Researcher: The target is a putative bacterial pterin-4-alpha-carbinolamine dehydratase, possibly one domain of it, and the site is a mostly helical surface.

Target sequence: MATFTETQINEHLAGLEGWTTDGVAIEKRFEFDDFKAAFDFMATAAPKIDALDHHPEWTNVYNRVDVRLSSHDVGGVTERDLELAGILDRIATAQ

Starting nanobody: QVQLVESGGGLVQSGDSLRLSCTASGRISSIIAMGWYRQAPGKRRELVADIWRDGDTLYADSVKGRFTISRDNTKDTVYLQMNSLKPEDTAVYYCNALLGYFGRQYWGKGTQVTVSS

Predicted complex (target, then binder):
């Protein structure tokens, strides 16, 4: 699976909301009303992440979940990272 | 390319029911979720109901207990049964499909639901 250049990543991110890139990963901060909503987001996402077999680097502090997606086996951003970004965005909308 | 066609909208009275349907066609090889969003004038588009390939459903709090989403996998079609409609449910309802590939979403053109008091 080939990695995307930073230009290609930005072209793909134009179809997504709130994601940024440093050329080797894509990142987004999700903010919720409170801790329970943030935790419910992560808990709802977990089985879908496992089914995809592509796990994020993420950190929860109170109402925030900071997400970083990268394909470590190939050292960059792949279509699997973008797929997971779409999944997380959709789940966050439901909270 | 994926195309989504909604049907079932209309004008109804408070307390009535409507059933929306949305059929996906085209390159639908890996739809992982389908659902309904709505947008009322002057408001942001919001999720109404979602159904995932694994069978999970998600609902907005404002419609829980009144709306039911379901799916016919053999027809790539989702349905939204809307019961006990309220004037606050008045909006354009959009079908949306999330494909696994590149996190792409596809939107229908929308169908108007108007609930008079």
């Amino acid at each position: 699976m080939a990695t995307f250049t930073e230009t290609q990543i930005n072209e793909h991110l134009a179809g997504l909301e709130g994601w940024t890139t440093d050329g080797v990963a894509i990142e987004k901060r999700f903010e919720f009303d409170d801790f329970k909503a943030a935790f419910d987001f992560m808990a709802t996402a977990a089985p879908k992440i496992d089914a995809l077999d592509h796990h994020p680097e993420w950190t929860n502090v109170y109402n925030r979940v900071d997400v970083r997606l990268s394909s470590h086996d190939v050292g960059g951003v792949t279509e699997r990272d973008l797929e997971l970004a779409g999944i997380l965005d959709r789940i966050a909308t439901a909270q | 390319q994926v195309q989504l066609v909604e049907s079932g909208g209309g004008l109804v009275q408070s307390g009535d029911s409507l059933r929306l349907s949305c059929t996906a066609s085209g390159r639908i090889s890996s739809i992982i979720a389908m659902g309904w969003y709505r947008q009322a004038p002057g408001k942001r588009r919001e999720l109404v109901a979602d159904i995932w390939r694994d069978g999970d459903t998600l609902y907005a709090d404002s419609v829980k207990g009144r709306f039911t989403i379901s799916r016919d996998n053999t027809k790539d079609t989702v349905y939204l049964q809307m019961n006990s409609l309220k004037p606050e449910d008045t909006a354009v309802y959009y079908c949306n499909a999330l494909l696994g590939y590149f996190g792409r979403q596809y939107w229908g053109k929308g169908t108007q639901v108007t609930v008079s008091s």

How do they meet?

Modeller: All structures and binding effects here are predicted, with none measured in a laboratory. Numbering is sequential along each chain, not an antibody scheme. Target Arg90 is surrounded by binder Ala33, Asp50, Trp52, Asn96 and Leu98. Target Lys48 pairs with binder Asp54 and Asp56 in CDR2, while CDR3 reaches target Phe4, His12 and Glu79.

Researcher: The first trial mutates the binder's CDR3 with Asn96→Phe/Gly103→Asp. What happens?

Modeller: A large predicted loss, with no reliable pose. Asn96 hydrogen-bonds to target Arg90, which a phenylalanine side chain cannot do. Gly103 lies near target Leu82, Glu83 and Gly86, where aspartate may be crowded or repelled. Either mutation could be responsible.

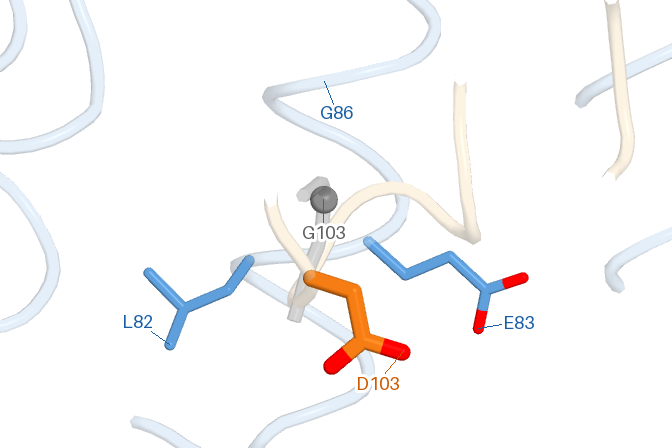
Gly103→Asp laid onto the earlier pose, with the old residue gray, the new orange, and target Leu82, Glu83 and Gly86 blue. Only one of the repeated predictions is pictured each time, with dashes for its possible hydrogen bonds; a bond that most other predictions lack is treated as absent in the text.

Researcher: What about Leu58→Phe/Phe102→Tyr?

Modeller: Predicted affinity is higher, and this becomes the running best. In CDR2, Phe58 keeps leucine's contact with target Ala94 and adds Thr44 and Lys48. In CDR3, Tyr102 keeps target Phe4, His12 and Glu79 and adds Leu82, although binder Tyr101 eases off Glu79. Both larger side chains seem to cover more surface, but their contributions cannot be separated.

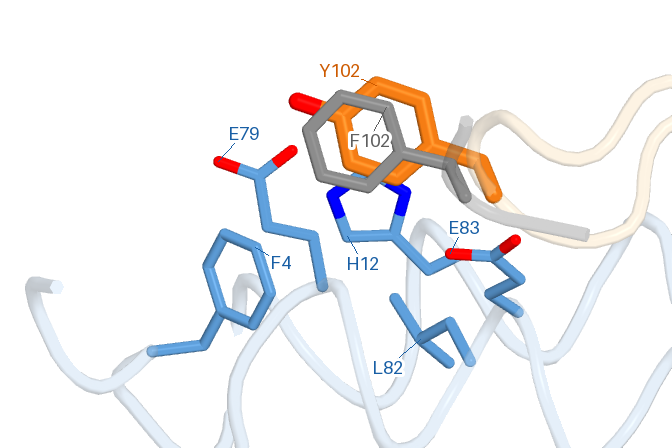
Phe102→Tyr with target Phe4, His12, Glu79, Leu82 and Glu83.

Researcher: And Asp50→Phe/Gly100→Ser?

Modeller: A predicted gain, so both carry forward. CDR2 position 50 trades its salt bridge to target Arg90 for packing against Arg90 and Ala94. Ser100 in CDR3 rests against target Glu83, which glycine only grazes. Binder Gln105 gains a hydrogen bond to Arg90, while binder Ala33, Tyr37 and Leu98 each lose a contact. Which mutation helps is unclear.

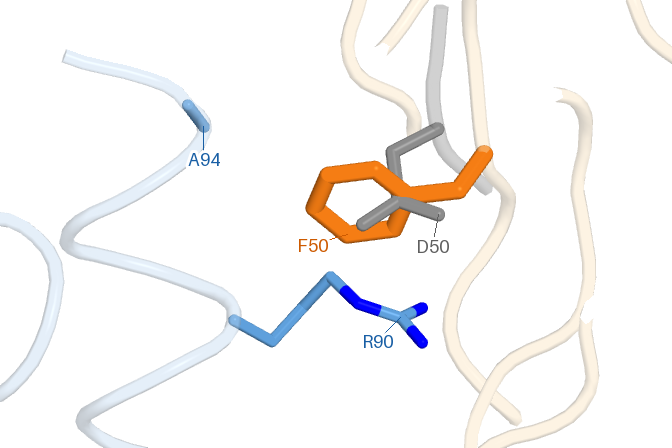
Asp50→Phe with target Arg90 and Ala94.

Researcher: How does Ile28→Thr/Tyr101→Glu fare?

Modeller: It is more likely to bind, by the model, and becomes the running best. Position 28 in CDR1 has no lasting target contact in either form, and position 101 only brushes target Glu79. Binder Tyr37 regains packing against target Thr93, and Gln105 loses its hydrogen bond. These contacts do not readily explain the gain.

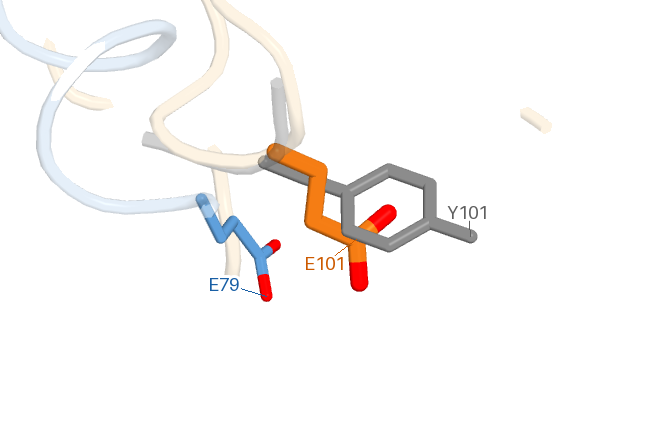
Tyr101→Glu with target Glu79.

Researcher: What comes of Ile32→Leu/Phe50→Asp?

Modeller: Predicted affinity is about the same, so the running best stands. Leu32 in CDR1 keeps the contact with target Ile87 and adds Glu83. Asp50 restores the salt bridge to target Arg90 in place of the ring's packing. Other contacts come and go, with binder Tyr37 and Leu47 leaving target Thr93, so the changes may cancel.

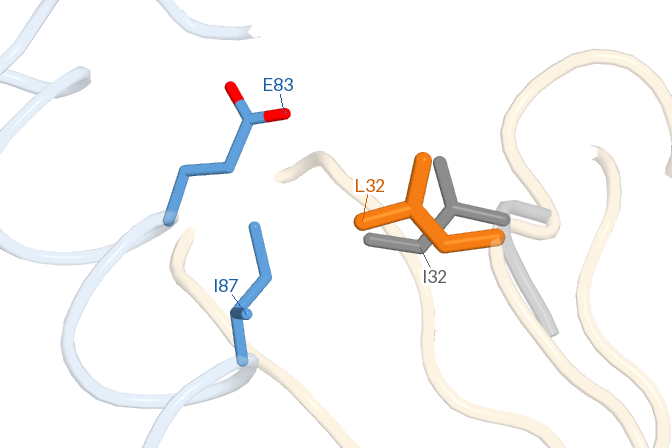
Ile32→Leu with target Glu83 and Ile87.

Researcher: And Ile32→Leu/Asp56→Thr?

Modeller: The design is far less likely to bind, by the model, and cannot be placed with confidence. Threonine lacks the charge for Asp56's salt bridge to target Lys48. Since Leu32 is accommodated beside target Ile87 in the previous trial, the missing charge is the likelier cause.

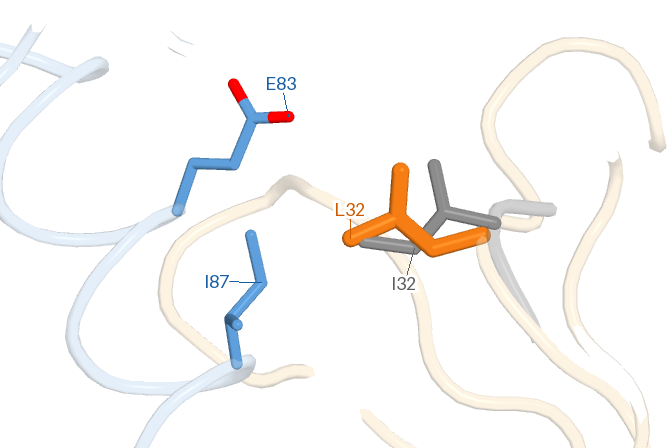
Ile32→Leu laid onto the earlier pose, with target Glu83 and Ile87.

Researcher: What does Phe50→Asp/Gln105→Gly do?

Modeller: It brings a predicted gain, and both mutations are kept. Asp50 gives up target Ala94 but both packs and forms a salt bridge with Arg90. In CDR3, Gly105 drops glutamine's faint touch on that arginine. Binder Ala33 returns to Arg90, framework Tyr37 hydrogen-bonds to target Thr93, and binder Phe58 exchanges target Ala94 for Thr44. Asp50 gives no net gain alongside Leu32, so its partner mutation appears to matter.

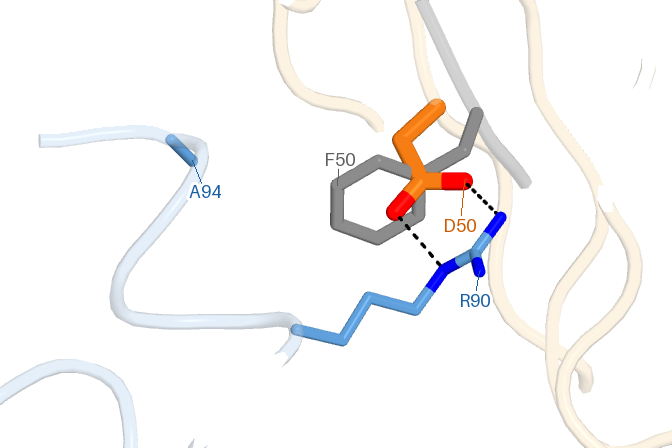
Phe50→Asp with target Arg90 and Ala94.

Researcher: How about Ile32→Arg/Tyr102→His?

Modeller: Predicted affinity is much lower. Arg32 stays against target Ile87 and forms a salt bridge with Glu83, while binder Ser100 loses its packing there. His102 hydrogen-bonds to target Glu79 and keeps His12, but gives up Phe4 and Leu82. The new polar contacts may not repay the lost hydrophobic packing.

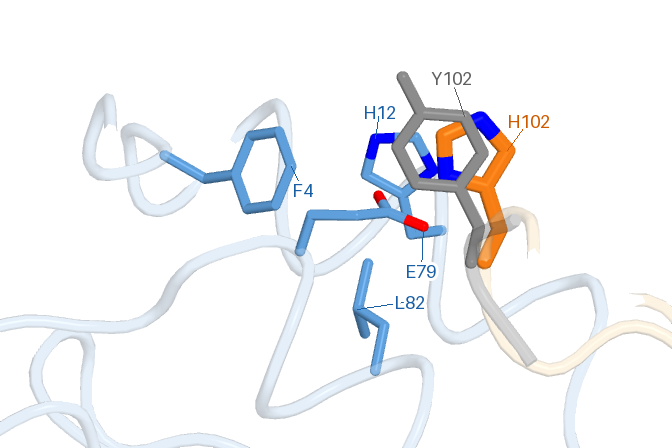
Tyr102→His with target Phe4, His12, Glu79 and Leu82.

Researcher: What follows from Leu98→Pro/Gly103→Asp?

Modeller: A large predicted loss, without a dependable pose. Leu98 lies across target Gly86, Ile87 and Arg90, and proline could both shrink that contact and distort CDR3. Asp103 again accompanies a loss, though it is not isolated here either.

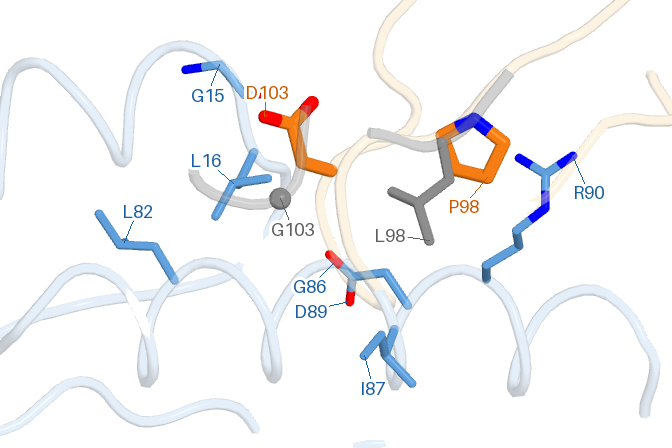
Leu98→Pro/Gly103→Asp laid onto the earlier pose, with target Leu16, Leu82, Gly86, Ile87 and Arg90.

Researcher: And Asp50→Pro/Asp54→Glu?

Modeller: By the model, this is much less likely to bind. Glu54 preserves the salt bridge to target Lys48, but Pro50 hardly reaches target Arg90. Binder Asn96 also loses its backbone hydrogen bond to Arg90, and Phe58 shifts from target Lys48 to Ala94. Proline is the stronger suspect, since it removes a charge and may disturb the strand.

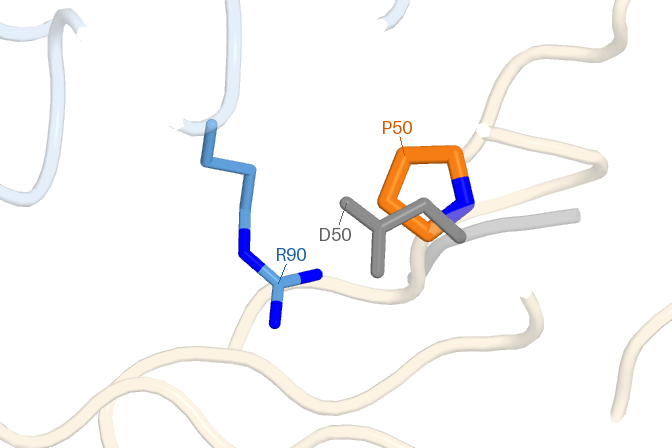
Asp50→Pro with target Arg90.

Researcher: What happens with Asp56→Gly/Ser100→Thr?

Modeller: Predicted affinity is far lower, and the nanobody docks differently. Gly56 loses the salt bridge to target Lys48 and only skims Arg90. Thr100 leaves target Glu83 for Ala94 and a backbone hydrogen bond to Thr44. Those contacts belong to the altered pose, so they say little about threonine at the original spot.

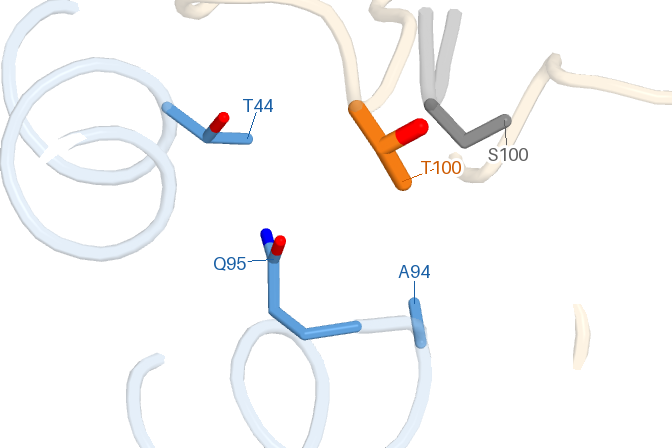
Ser100→Thr, the old binder laid onto the new pose, with target Thr44, Ala94 and Gln95.

Researcher: What about Gly35→Ile/Tyr102→Ala?

Modeller: The predicted loss is large, and no convincing pose emerges. Alanine removes the ring that covers target Phe4, His12, Glu79 and Leu82. Gly35 in CDR1 sits just within reach of target Arg90, where a branched side chain might crowd its neighbours. Both could contribute.

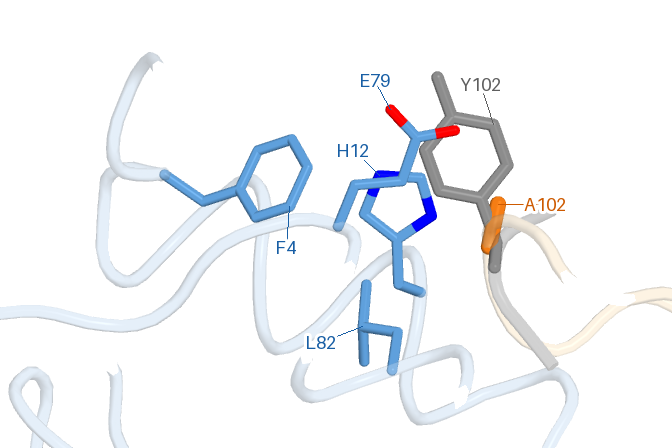
Tyr102→Ala laid onto the earlier pose, with target Phe4, His12, Glu79 and Leu82.

Researcher: How does Trp52→Gln/Arg104→Leu compare?

Modeller: It is far less likely to bind, by the model, and its placement is uncertain. Trp52 in CDR2 spans target Lys48, Ile87, Arg90 and Ile91, a surface that smaller, polar glutamine would probably cover poorly. Arg104 in CDR3 only grazes target His12, so suspicion falls mainly on losing tryptophan.

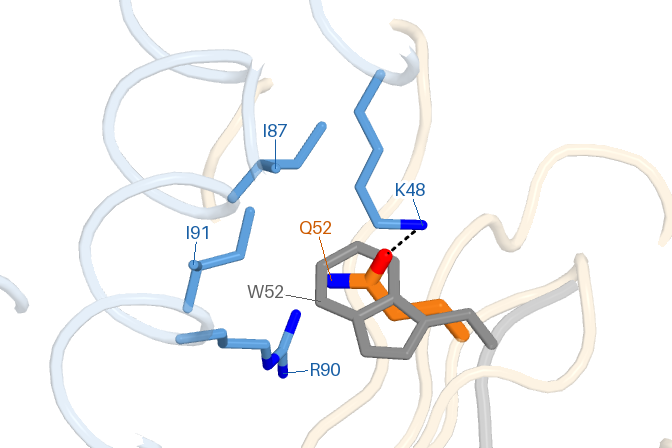
Trp52→Gln with target Lys48, Ile87, Arg90 and Ile91.

Researcher: And Leu98→Phe/Tyr102→Lys?

Modeller: Predicted affinity falls sharply, with no trustworthy pose. Phenylalanine may be too bulky for leucine's place against target Gly86, Ile87 and Arg90. Lysine could pair with target Glu79, but offers no ring for Phe4 and Leu82.

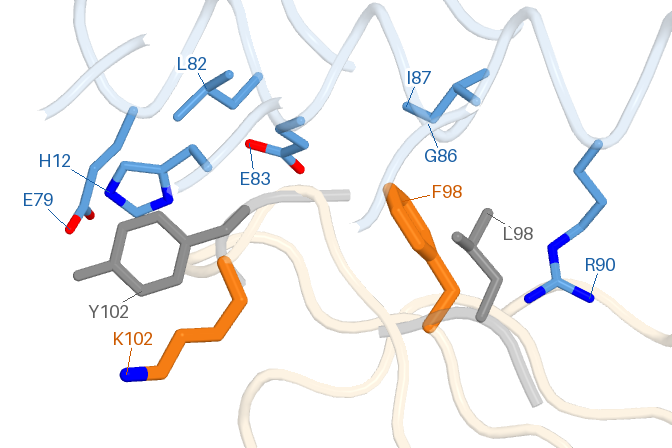
Leu98→Phe/Tyr102→Lys with target His12, Glu79, Leu82, Gly86, Ile87 and Arg90.

Researcher: What does Ser100→Asn/Gly103→Ala give?

Modeller: A large predicted loss, and no settled pose. Asparagine may fit less well than serine against target Glu83. Gly103 lies close to target Leu16, Leu82, Glu83 and Gly86. With alanine as well as aspartate accompanying losses, the loop may need glycine's small size or flexibility.

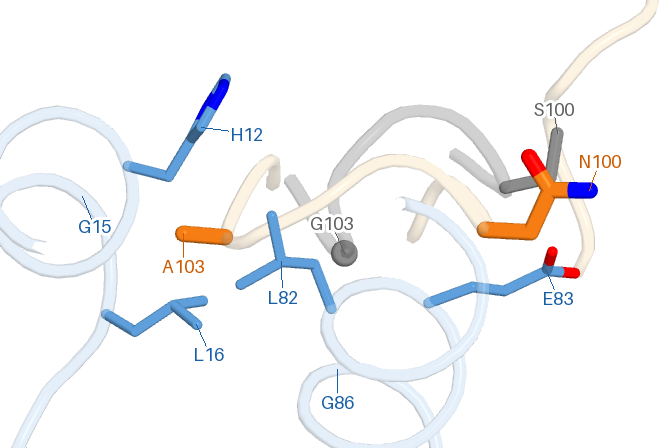
Ser100→Asn/Gly103→Ala laid onto the earlier pose, with target Leu16, Leu82, Glu83 and Gly86.

Researcher: And Asp54→Thr/Tyr102→Ala?

Modeller: Predicted affinity is much lower. Thr54 loses the salt bridge to target Lys48, and Ala102 replaces the ring's packing with only a backbone hydrogen bond to target Glu79. Binder Phe58 slips from target Thr44 and Lys48 to Ala94, and binder Leu47 leaves Thr93. Both ends of the interface appear weakened.

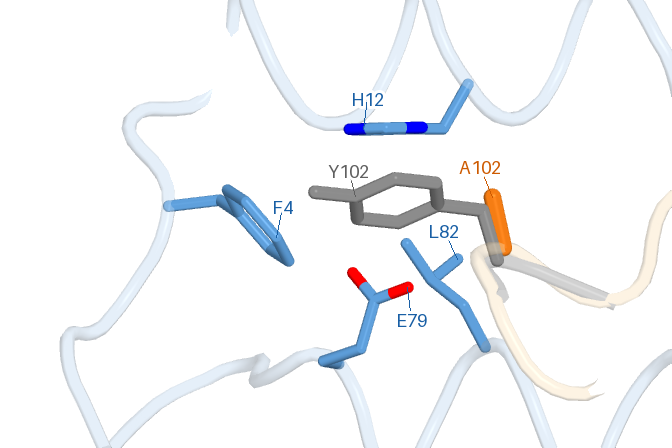
Tyr102→Ala with target Phe4, His12, Glu79 and Leu82.

Researcher: Which design is best overall?

Modeller: The one from the Phe50→Asp/Gln105→Gly trial. It carries Ile28→Thr/Leu58→Phe/Gly100→Ser/Tyr101→Glu/Phe102→Tyr/Gln105→Gly, with position 50 back at aspartate. Its predicted affinity is far higher than the start's, and its interface is modelled with confidence.

Final sequence: QVQLVESGGGLVQSGDSLRLSCTASGRTSSIIAMGWYRQAPGKRRELVADIWRDGDTFYADSVKGRFTISRDNTKDTVYLQMNSLKPEDTAVYYCNALLSEYGRGYWGKGTQVTVSS

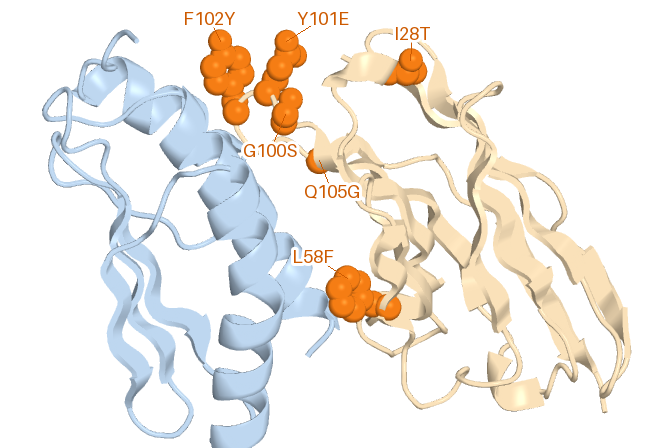
The final complex, with the target pale blue, the binder pale orange and side chains that differ from the start as orange spheres.

Researcher: So what does this target want from a binder?

Modeller: The predictions favor enclosing target Arg90 with binder Asp50, a hydrogen-bonding Asn96, and hydrophobic Trp52 and Leu98, although position 50 also accepts phenylalanine. They favor acidic side chains at binder positions 54 and 56 for target Lys48, with Phe58 alongside. In CDR3, they favor a large aromatic at 102 against target Phe4, His12 and Leu82, a small residue at 100, and glycine at 103.

Because the mutations come in pairs, these preferences are inferences. The predictions argue against proline at 50 or 98, added bulk at 35, 98 or 103, removing either acid beside target Lys48, and trading the binder's Trp52 or Tyr102 for smaller or more polar side chains.